# Substitutions in a minibinder against a Pyrobaculum DUF47 family protein

The target is a DUF47 family protein from Pyrobaculum: MDVVTTLRYRFVRYCVNKAYAEMDLQGVPAEVVNVFDDVVNQIRDLERYFTSLESAVRVVRVDLPEKLKILRERDQALAKVFVKKMVEHCLELDEVANSKISEYLKELLSSF

The starting binder is: PSEAEDIIEFLGDLSEEQKKVVKAIAELARRPNLSQEEKAAIRAFKQGVYGKNGRKVLREVLRLYKESKATDEELLEILIKNIERIRRIARQ

Folding the sequences together gives this model.
């Protein structure tokens, strides 16, 4: 599969949901956890935009950071952990790791 | 795809009973005005089924549902009562 097709079918299942499952939310105020759940739902919705290489790049460089900044504004440490886990899982996908998208995912991680 | 379909496809090879439980929980999760306790129970289930022990988490939730003879509406109460058990299985 190419990187766009891989992200279309695997971004939510392997990048987002695995990272979500691994988050330790013990001790996080309920209002922050509600923001986290909302942001993750918005990120899942970005799956629909993996339709071309250009749109996939836009998701990673624009849409994804915009959603994650909402979480960062509430809890920077939580946002850093989630971004790290999500990017790490994405990079485990060979089609992603061997593409230009991997560079943009690493940029995203470094900016958080 | 709906969240139930995502979970069913992620885990793969689910029985019809397991699919019904996933669908029931996903439907309850869409209710407006869920309490924080209800949200936490749903989150524990979702984090469990998307984790490394997702099949084990789902099997245990199905077992609790069947053992209690609960309705679909009572399923949230079962999840609430068993949050710690779900988290423990998820971490194994």
């Amino acid at each position: 599969m190419d990187v766009v097709t891989t992200l279309r079918y695997r971004f939510v299942r392997y990048c987002v949901n695995k990272a979500y499952a691994e988050m330790d939310l013990q001790g996080v105020p309920a209002e922050v956890v509600n923001v986290f759940d909302d942001v993750v739902n918005q990120i899942r919705d970005l799956e629909r935009y993996f339709t071309s290489l250009e749109s996939a790049v836009r998701v990673v460089r624009v849409d994804l950071p915009e959603k994650l900044k909402i979480l960062r504004e509430r809890d920077q440490a939580l946002a850093k952990v989630f971004v790290k886990k999500m990017v790490e899982h994405c990079l485990e996908l060979d089609e992603v790791a061997n593409s230009k998208i991997s560079e943009y995912l690493k940029e995203l991680l470094s900016s958080f | 795809p709906s969240e139930a379909e995502d979970i069913i496809e992620f885990l793969g090879d689910l029985s019809e009973e397991q699919k019904k439980v996933v669908k029931a929980i996903a439907e309850l999760a869409r209710r407006p005005n869920l309490s924080q306790e209800e949200k936490a129970a749903i989150r524990a289930f979702k984090q469990g089924v998307y984790g490394k022990n997702g099949r084990k988490v789902l099997r245990e939730v199905l077992r609790l549902y069947k053992e209690s003879k609960a309705t679909d509406e009572e399923l949230l109460e079962i999840l609430i009562k068993n949050i710690e058990r779900i988290r423990r299985i998820a971490r194994q």

All structures and effects described here are computed predictions, not experimental measurements.

## Step 1: F10M+V21L+A41G

Suppose the binder receives F10M+V21L+A41G: what happens to binding? Predicted binding increases greatly, and this variant becomes the incumbent, the design that further substitutions build on.

In the binder's first helix, Phe10 only grazes target Arg13, and the more flexible Met10 has no steady contact here. Neither do binder positions 21 and 41, before or after. Binder Tyr50, however, now rests against target Tyr20. The helices may settle differently, but the contacts do not single out a cause.

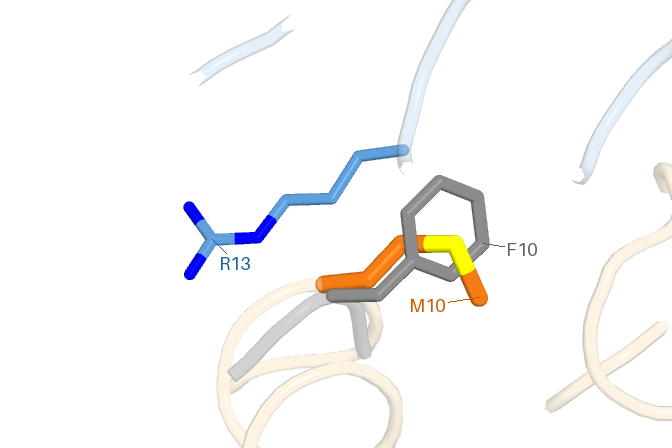
F10M beside target Arg13, with the old side chain gray, the new one orange and the target's residues blue. These views use one predicted model apiece and draw its polar contacts as dashes; some don't hold up in repeat predictions, and the text doesn't count them.

## Step 2: E3W+Q36P+Q47V

Is it true that E3W+Q36P+Q47V leaves binding unaffected? No, predicted binding drops sharply, and the incumbent stays.

In the incumbent, Glu3 brushes target Arg44 and Gln36 hydrogen-bonds to target Asn34. Binder Gln47 hydrogen-bonds to the backbone of target Tyr20 and Met23 while lying against Tyr20 and Ala21. Valine's side chain cannot make those bonds, and proline may disturb helix 3. Both are inferences, since the variant cannot be placed reliably.

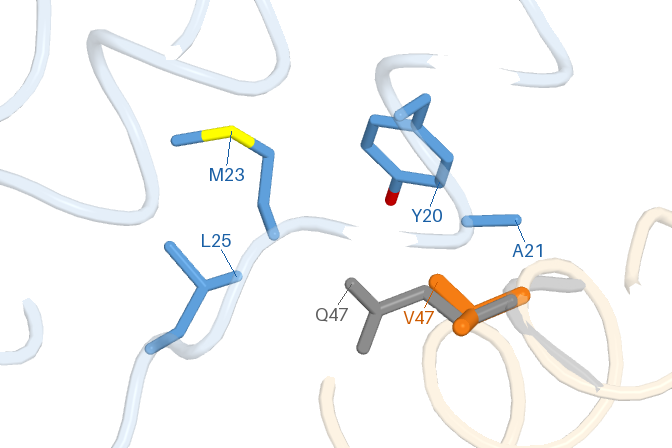
Q47V laid onto the incumbent's pose, with target Tyr20, Ala21, Met23 and Leu25.

## Step 3: E9L+R43K+K46M

Is binding lower or higher after E9L+R43K+K46M? Much lower, by prediction, so the variant is discarded.

Two salt bridges are at stake: binder Glu9 to target Arg13, and binder Arg43 to target Asp37. Binder Lys46 merely skims target Tyr20. No dependable pose emerges, but leucine lacks the charge for the first bridge, and the shorter lysine may serve the second poorly.

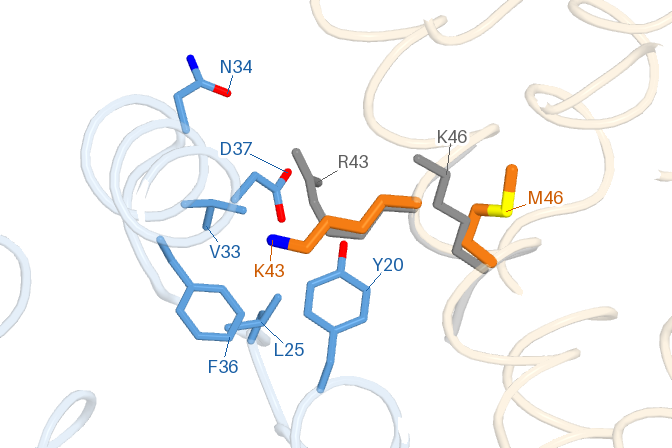
R43K and K46M laid onto the incumbent's pose, with target Tyr20, Val33 and Asp37.

## Step 4: D6S+E9L+R43K

Does D6S+E9L+R43K weaken or strengthen the binder's grip? It greatly weakens the predicted grip and is not kept.

Binder Asp6 and Glu9, about a helical turn apart, both pair with target Arg13. This variant removes both charges and again changes the partner of target Asp37. Lost charge pairing is a plausible cause, though the new pose is uncertain.

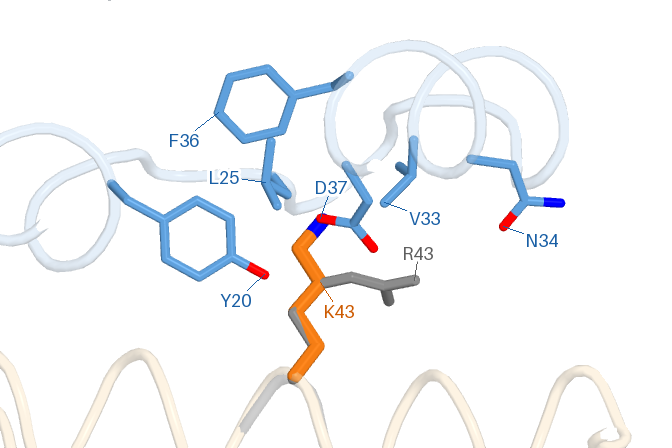
R43K laid onto the incumbent's pose, with target Leu25, Val33 and Asp37.

## Step 5: P1S+E3Q+Q18E

Is P1S+E3Q+Q18E a gain or a loss for binding? A predicted gain, and it becomes the incumbent.

At the binder's N-terminus, Pro1 has no steady contact, whereas Ser1 forms hydrogen bonds with target Glu47, including a backbone one. Binder Glu3 only grazes target Arg44; Gln3 lies against it and hydrogen-bonds to target Asn41. Both new side chains can donate hydrogen bonds, which probably suits this polar patch. Binder position 18 stays out of contact.

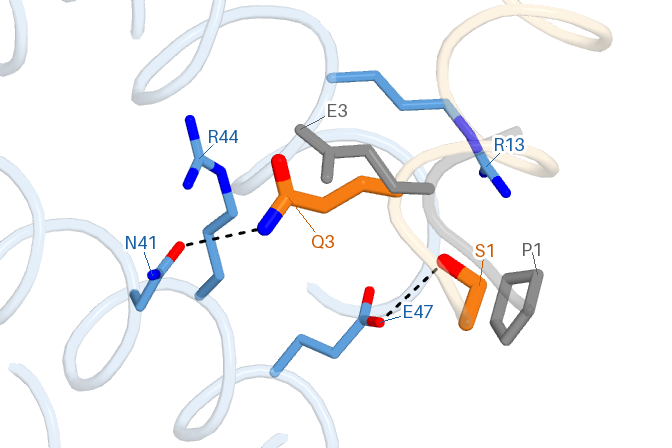
P1S and E3Q with target Arg13, Asn41, Arg44 and Glu47.

## Step 6: Q3E+D6E+Q36E

What happens to binding if Q3E+D6E+Q36E is introduced? Computed binding decreases steeply, and the incumbent holds.

Binder Glu3 loses the contacts with target Asn41 and Arg44, and binder Ser1 loses the backbone bond with target Glu47. Binder Glu6 keeps aspartate's charge but not its salt bridge to target Arg13, suggesting that length matters. A hydrogen bond from binder Glu36 to target Asn34 does not compensate.

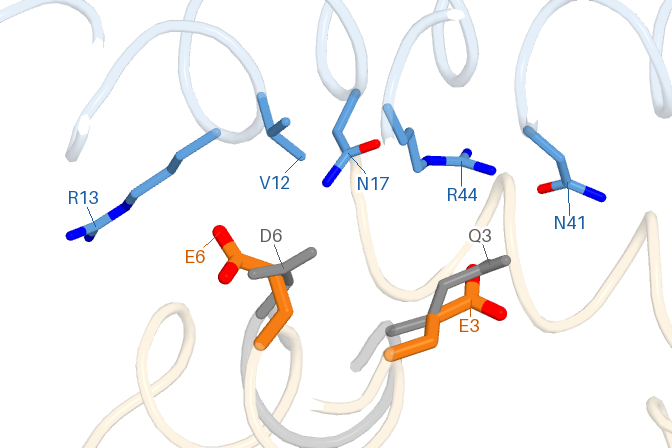
D6E and Q3E with target Arg13, Asn41 and Arg44.

## Step 7: S1M+Q3E+Q92E

Would S1M+Q3E+Q92E leave binding as it is? No, binding is predicted to fall a long way, and the variant is dropped.

Binder Met1, lacking a hydroxyl, gives up the bonds to target Glu47 and just brushes target Arg13. Binder Glu3 loses the bond to target Asn41, while binder position 92 remains out of contact. The disturbance seems to spread: binder Asp6 and Tyr50 lose their packing against target Arg13 and Tyr20, respectively.

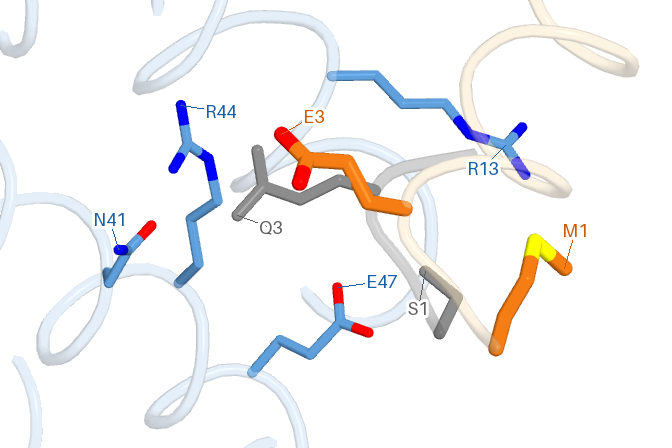
Q3E and S1M with target Arg13, Asn41, Arg44 and Glu47.

## Step 8: S1M+D6E+K46R

Does binding end up lower or higher with S1M+D6E+K46R? Far lower in the prediction, so the incumbent remains.

The substitutions replace Ser1 and Asp6, which hold target Glu47 and Arg13, and Lys46, which hardly reaches target Tyr20. Longer side chains at the first two sites may spoil the polar contacts, but there is no trustworthy pose to confirm it.

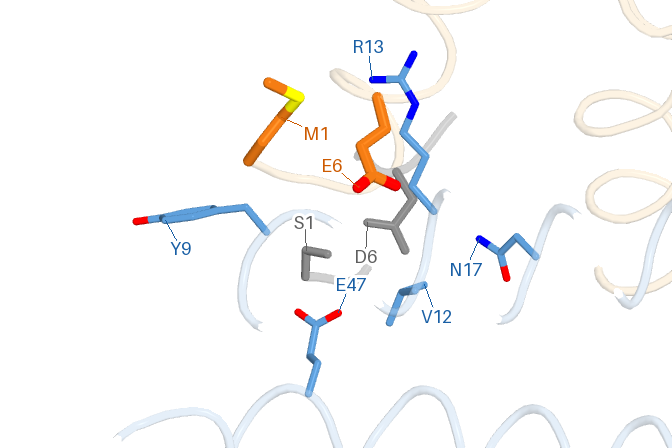
D6E and S1M with target Val12, Arg13, Asn17 and Glu47.

## Step 9: Q3E+D6E+K46L

Does Q3E+D6E+K46L loosen or tighten the hold on the target? It loosens the modelled hold severely and is set aside.

The variant's placement is unresolved. It shares Q3E+D6E with step 6, so lost contacts with target Asn41, Arg44 and Arg13 seem a likelier cause than the change at binder Lys46, which has little contact to lose.

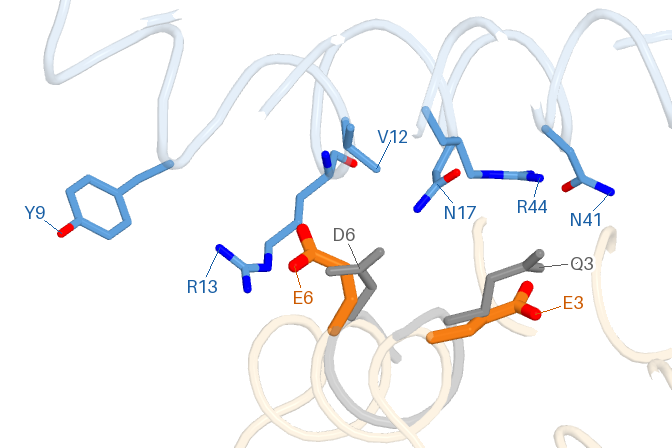
D6E and Q3E laid onto the incumbent's pose, with target Arg13, Asn41 and Arg44.

## Step 10: Q3E+I25L+I42L

Does Q3E+I25L+I42L count as a gain or a loss? A predicted loss, leaving the incumbent in place.

Binder positions 25 and 42 make no steady target contact with either side chain. Binder Glu3 again loses the bond to target Asn41 and only skims target Arg44, despite their opposite charges. The neutral amide appears to fit better, although the two leucines could also affect the binder's own packing.

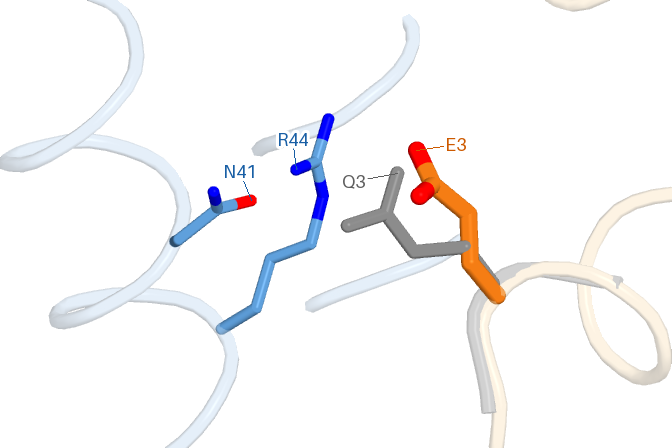
Q3E with target Asn41 and Arg44.

## Step 11: S1P+M10Q+K20A

Suppose S1P+M10Q+K20A goes in: how does binding respond? Predicted binding decreases, and the variant is not carried forward.

Proline at binder position 1 forfeits the hydrogen bonds to target Glu47. In the incumbent, Met10 now lies against target Arg13, while the more polar Gln10 only brushes target Arg13 and Asn17. Binder Gln3 and Asp6 also lose packing, and binder position 20 stays out of contact. Helix 1 seems to sit less snugly overall.

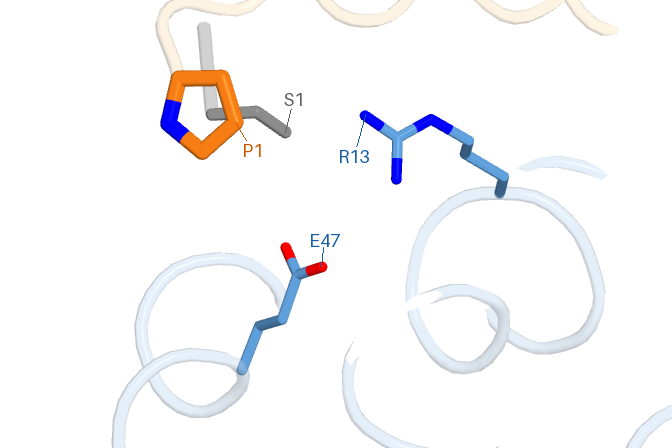
S1P with target Arg13 and Glu47.

## Step 12: K39Q+R43P+Y50R

Is binding unaffected by K39Q+R43P+Y50R? No, it is expected to drop heavily, and the incumbent stands.

Binder Arg43 bridges to target Asp37 and lies across target Leu25 and Val33. Binder Tyr50 rests on target Asn17 and Tyr20, while binder Lys39 grazes target Asn34. No reliable pose results. Proline removes the charge and probably kinks helix 3, and arginine may be a poor stand-in for the aromatic ring.

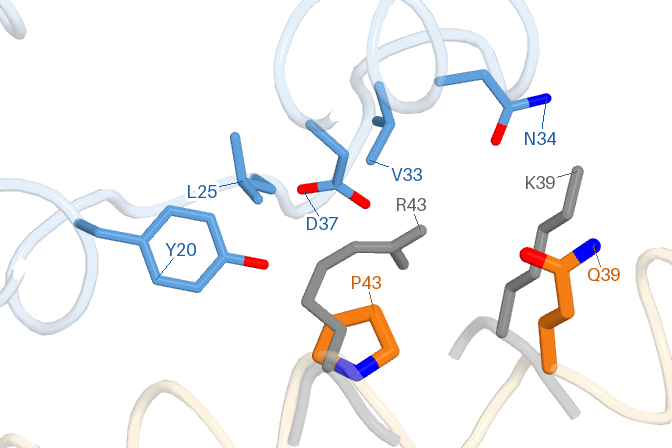
R43P and K39Q laid onto the incumbent's pose, with target Leu25, Val33, Asn34 and Asp37.

## Step 13: S1D+Q3N+Q47I

After S1D+Q3N+Q47I, is binding lower or higher? Computed binding is much lower, so nothing is kept.

The binder adopts a different pose. Its Asp1 has no steady contact, perhaps repelled by target Glu47, and its shorter Asn3 only brushes target Arg13. Binder Ile47 lies against target Tyr14 and Lys18, without glutamine's bonds to the target backbone. Those bonds may help fix where helix 3 sits.

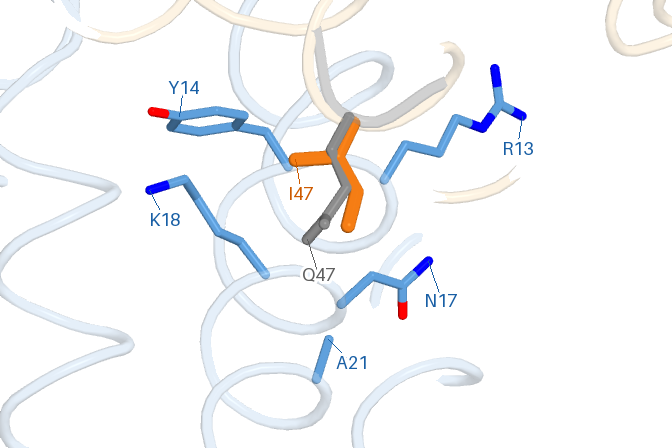
Q47I with the old binder laid onto the new pose, showing target Tyr14, Lys18 and Ala21.

## Step 14: Q36T+K39S+Y50E

Is the grip weakened or strengthened by Q36T+K39S+Y50E? It is predicted to weaken greatly, and the incumbent is retained.

The incumbent's Gln36 and Lys39 make only glancing contacts around target Asn34. Suspicion therefore falls on Y50E, which swaps the ring lying against target Asn17 and Tyr20 for a carboxylate. With three substitutions and an uncertain pose, this remains an inference.

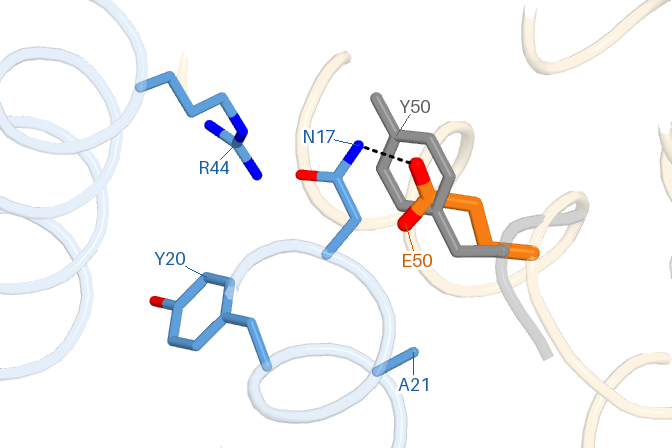
Y50E with target Asn17, Tyr20, Ala21 and Arg44.

## Step 15: K39R+R43K+G51Y

Does binding gain or lose from K39R+R43K+G51Y? The prediction is a large loss, and the variant is discarded.

As in steps 3 and 4, a variant with Lys43 has no dependable pose, perhaps because lysine cannot match arginine's reach and broad bonding group at target Asp37. Binder Gly51, in a loop beside target Ala21, may leave no room for tyrosine. Binder Lys39 has little contact to give up.

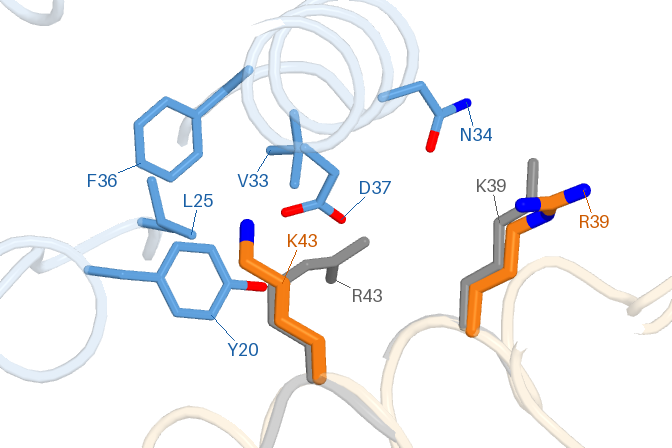
R43K and K39R laid onto the incumbent's pose, with target Val33, Asn34 and Asp37.

## Step 16: S1K+Q47F+Y50L

What becomes of binding with S1K+Q47F+Y50L? Predicted binding decreases sharply, and the incumbent stays.

The variant cannot be positioned with confidence. Binder Phe47 lacks the amide that bonds to the backbone of target Tyr20 and Met23, and binder Leu50 lacks tyrosine's flat face. Binder Lys1 could in principle pair with target Glu47 in place of serine's bonds, but any such benefit falls short.

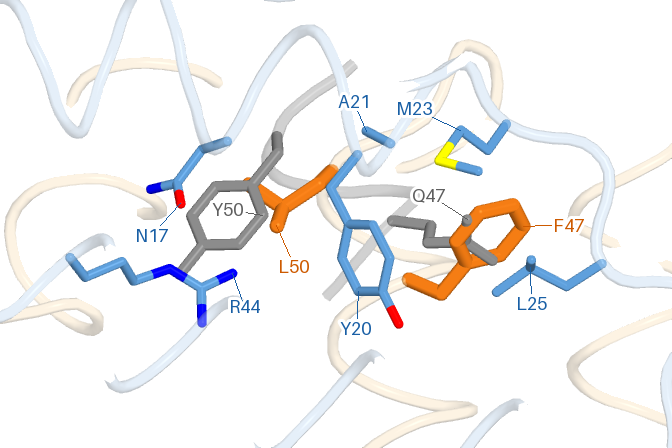
Q47F and Y50L with target Asn17, Tyr20, Ala21 and Met23.

## What this target wants from a binder

The best design comes from step 5. It carries F10M+V21L+A41G and P1S+E3Q+Q18E, has a confidently modelled interface, and is predicted to bind far better than the start.

Its sequence is: SSQAEDIIEMLGDLSEEEKKLVKAIAELARRPNLSQEEKAGIRAFKQGVYGKNGRKVLREVLRLYKESKATDEELLEILIKNIERIRRIARQ

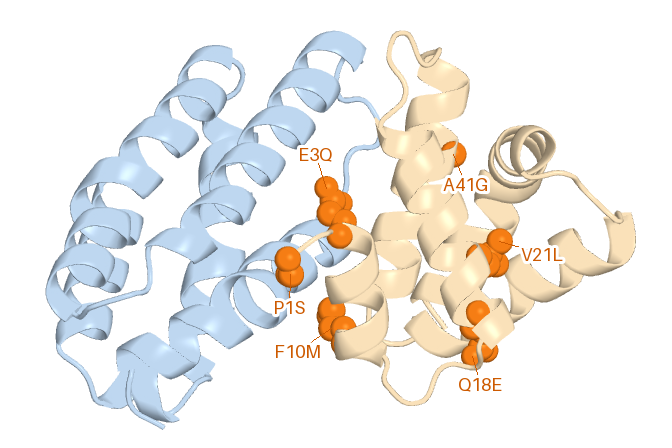
The whole final complex, with the target pale blue, the binder pale orange and side chains that differ from the start as orange spheres.

At the binder's N-terminal end, the predictions favor neutral hydrogen-bond donors: Ser1 for target Glu47, and Gln3 for target Asn41 and Arg44. Around target Arg13, they favor the binder's two carboxylates, the short Asp6 and the longer Glu9, with Met10 packing alongside.

On the binder's third helix, they favor Arg43, long and positive, for target Asp37, Leu25 and Val33. Binder Gln47 supplies an amide for the backbone of target Tyr20 and Met23, and binder Tyr50 a ring for target Asn17 and Tyr20.

The predictions disfavor variants with glutamate at binder position 3 or 6, replacements for Ser1 or Tyr50, loss of the acids facing target Arg13, lysine at binder position 43, hydrophobic residues at 47, or proline in helix 3. Because every step changes several residues together, these preferences are inferred from combinations.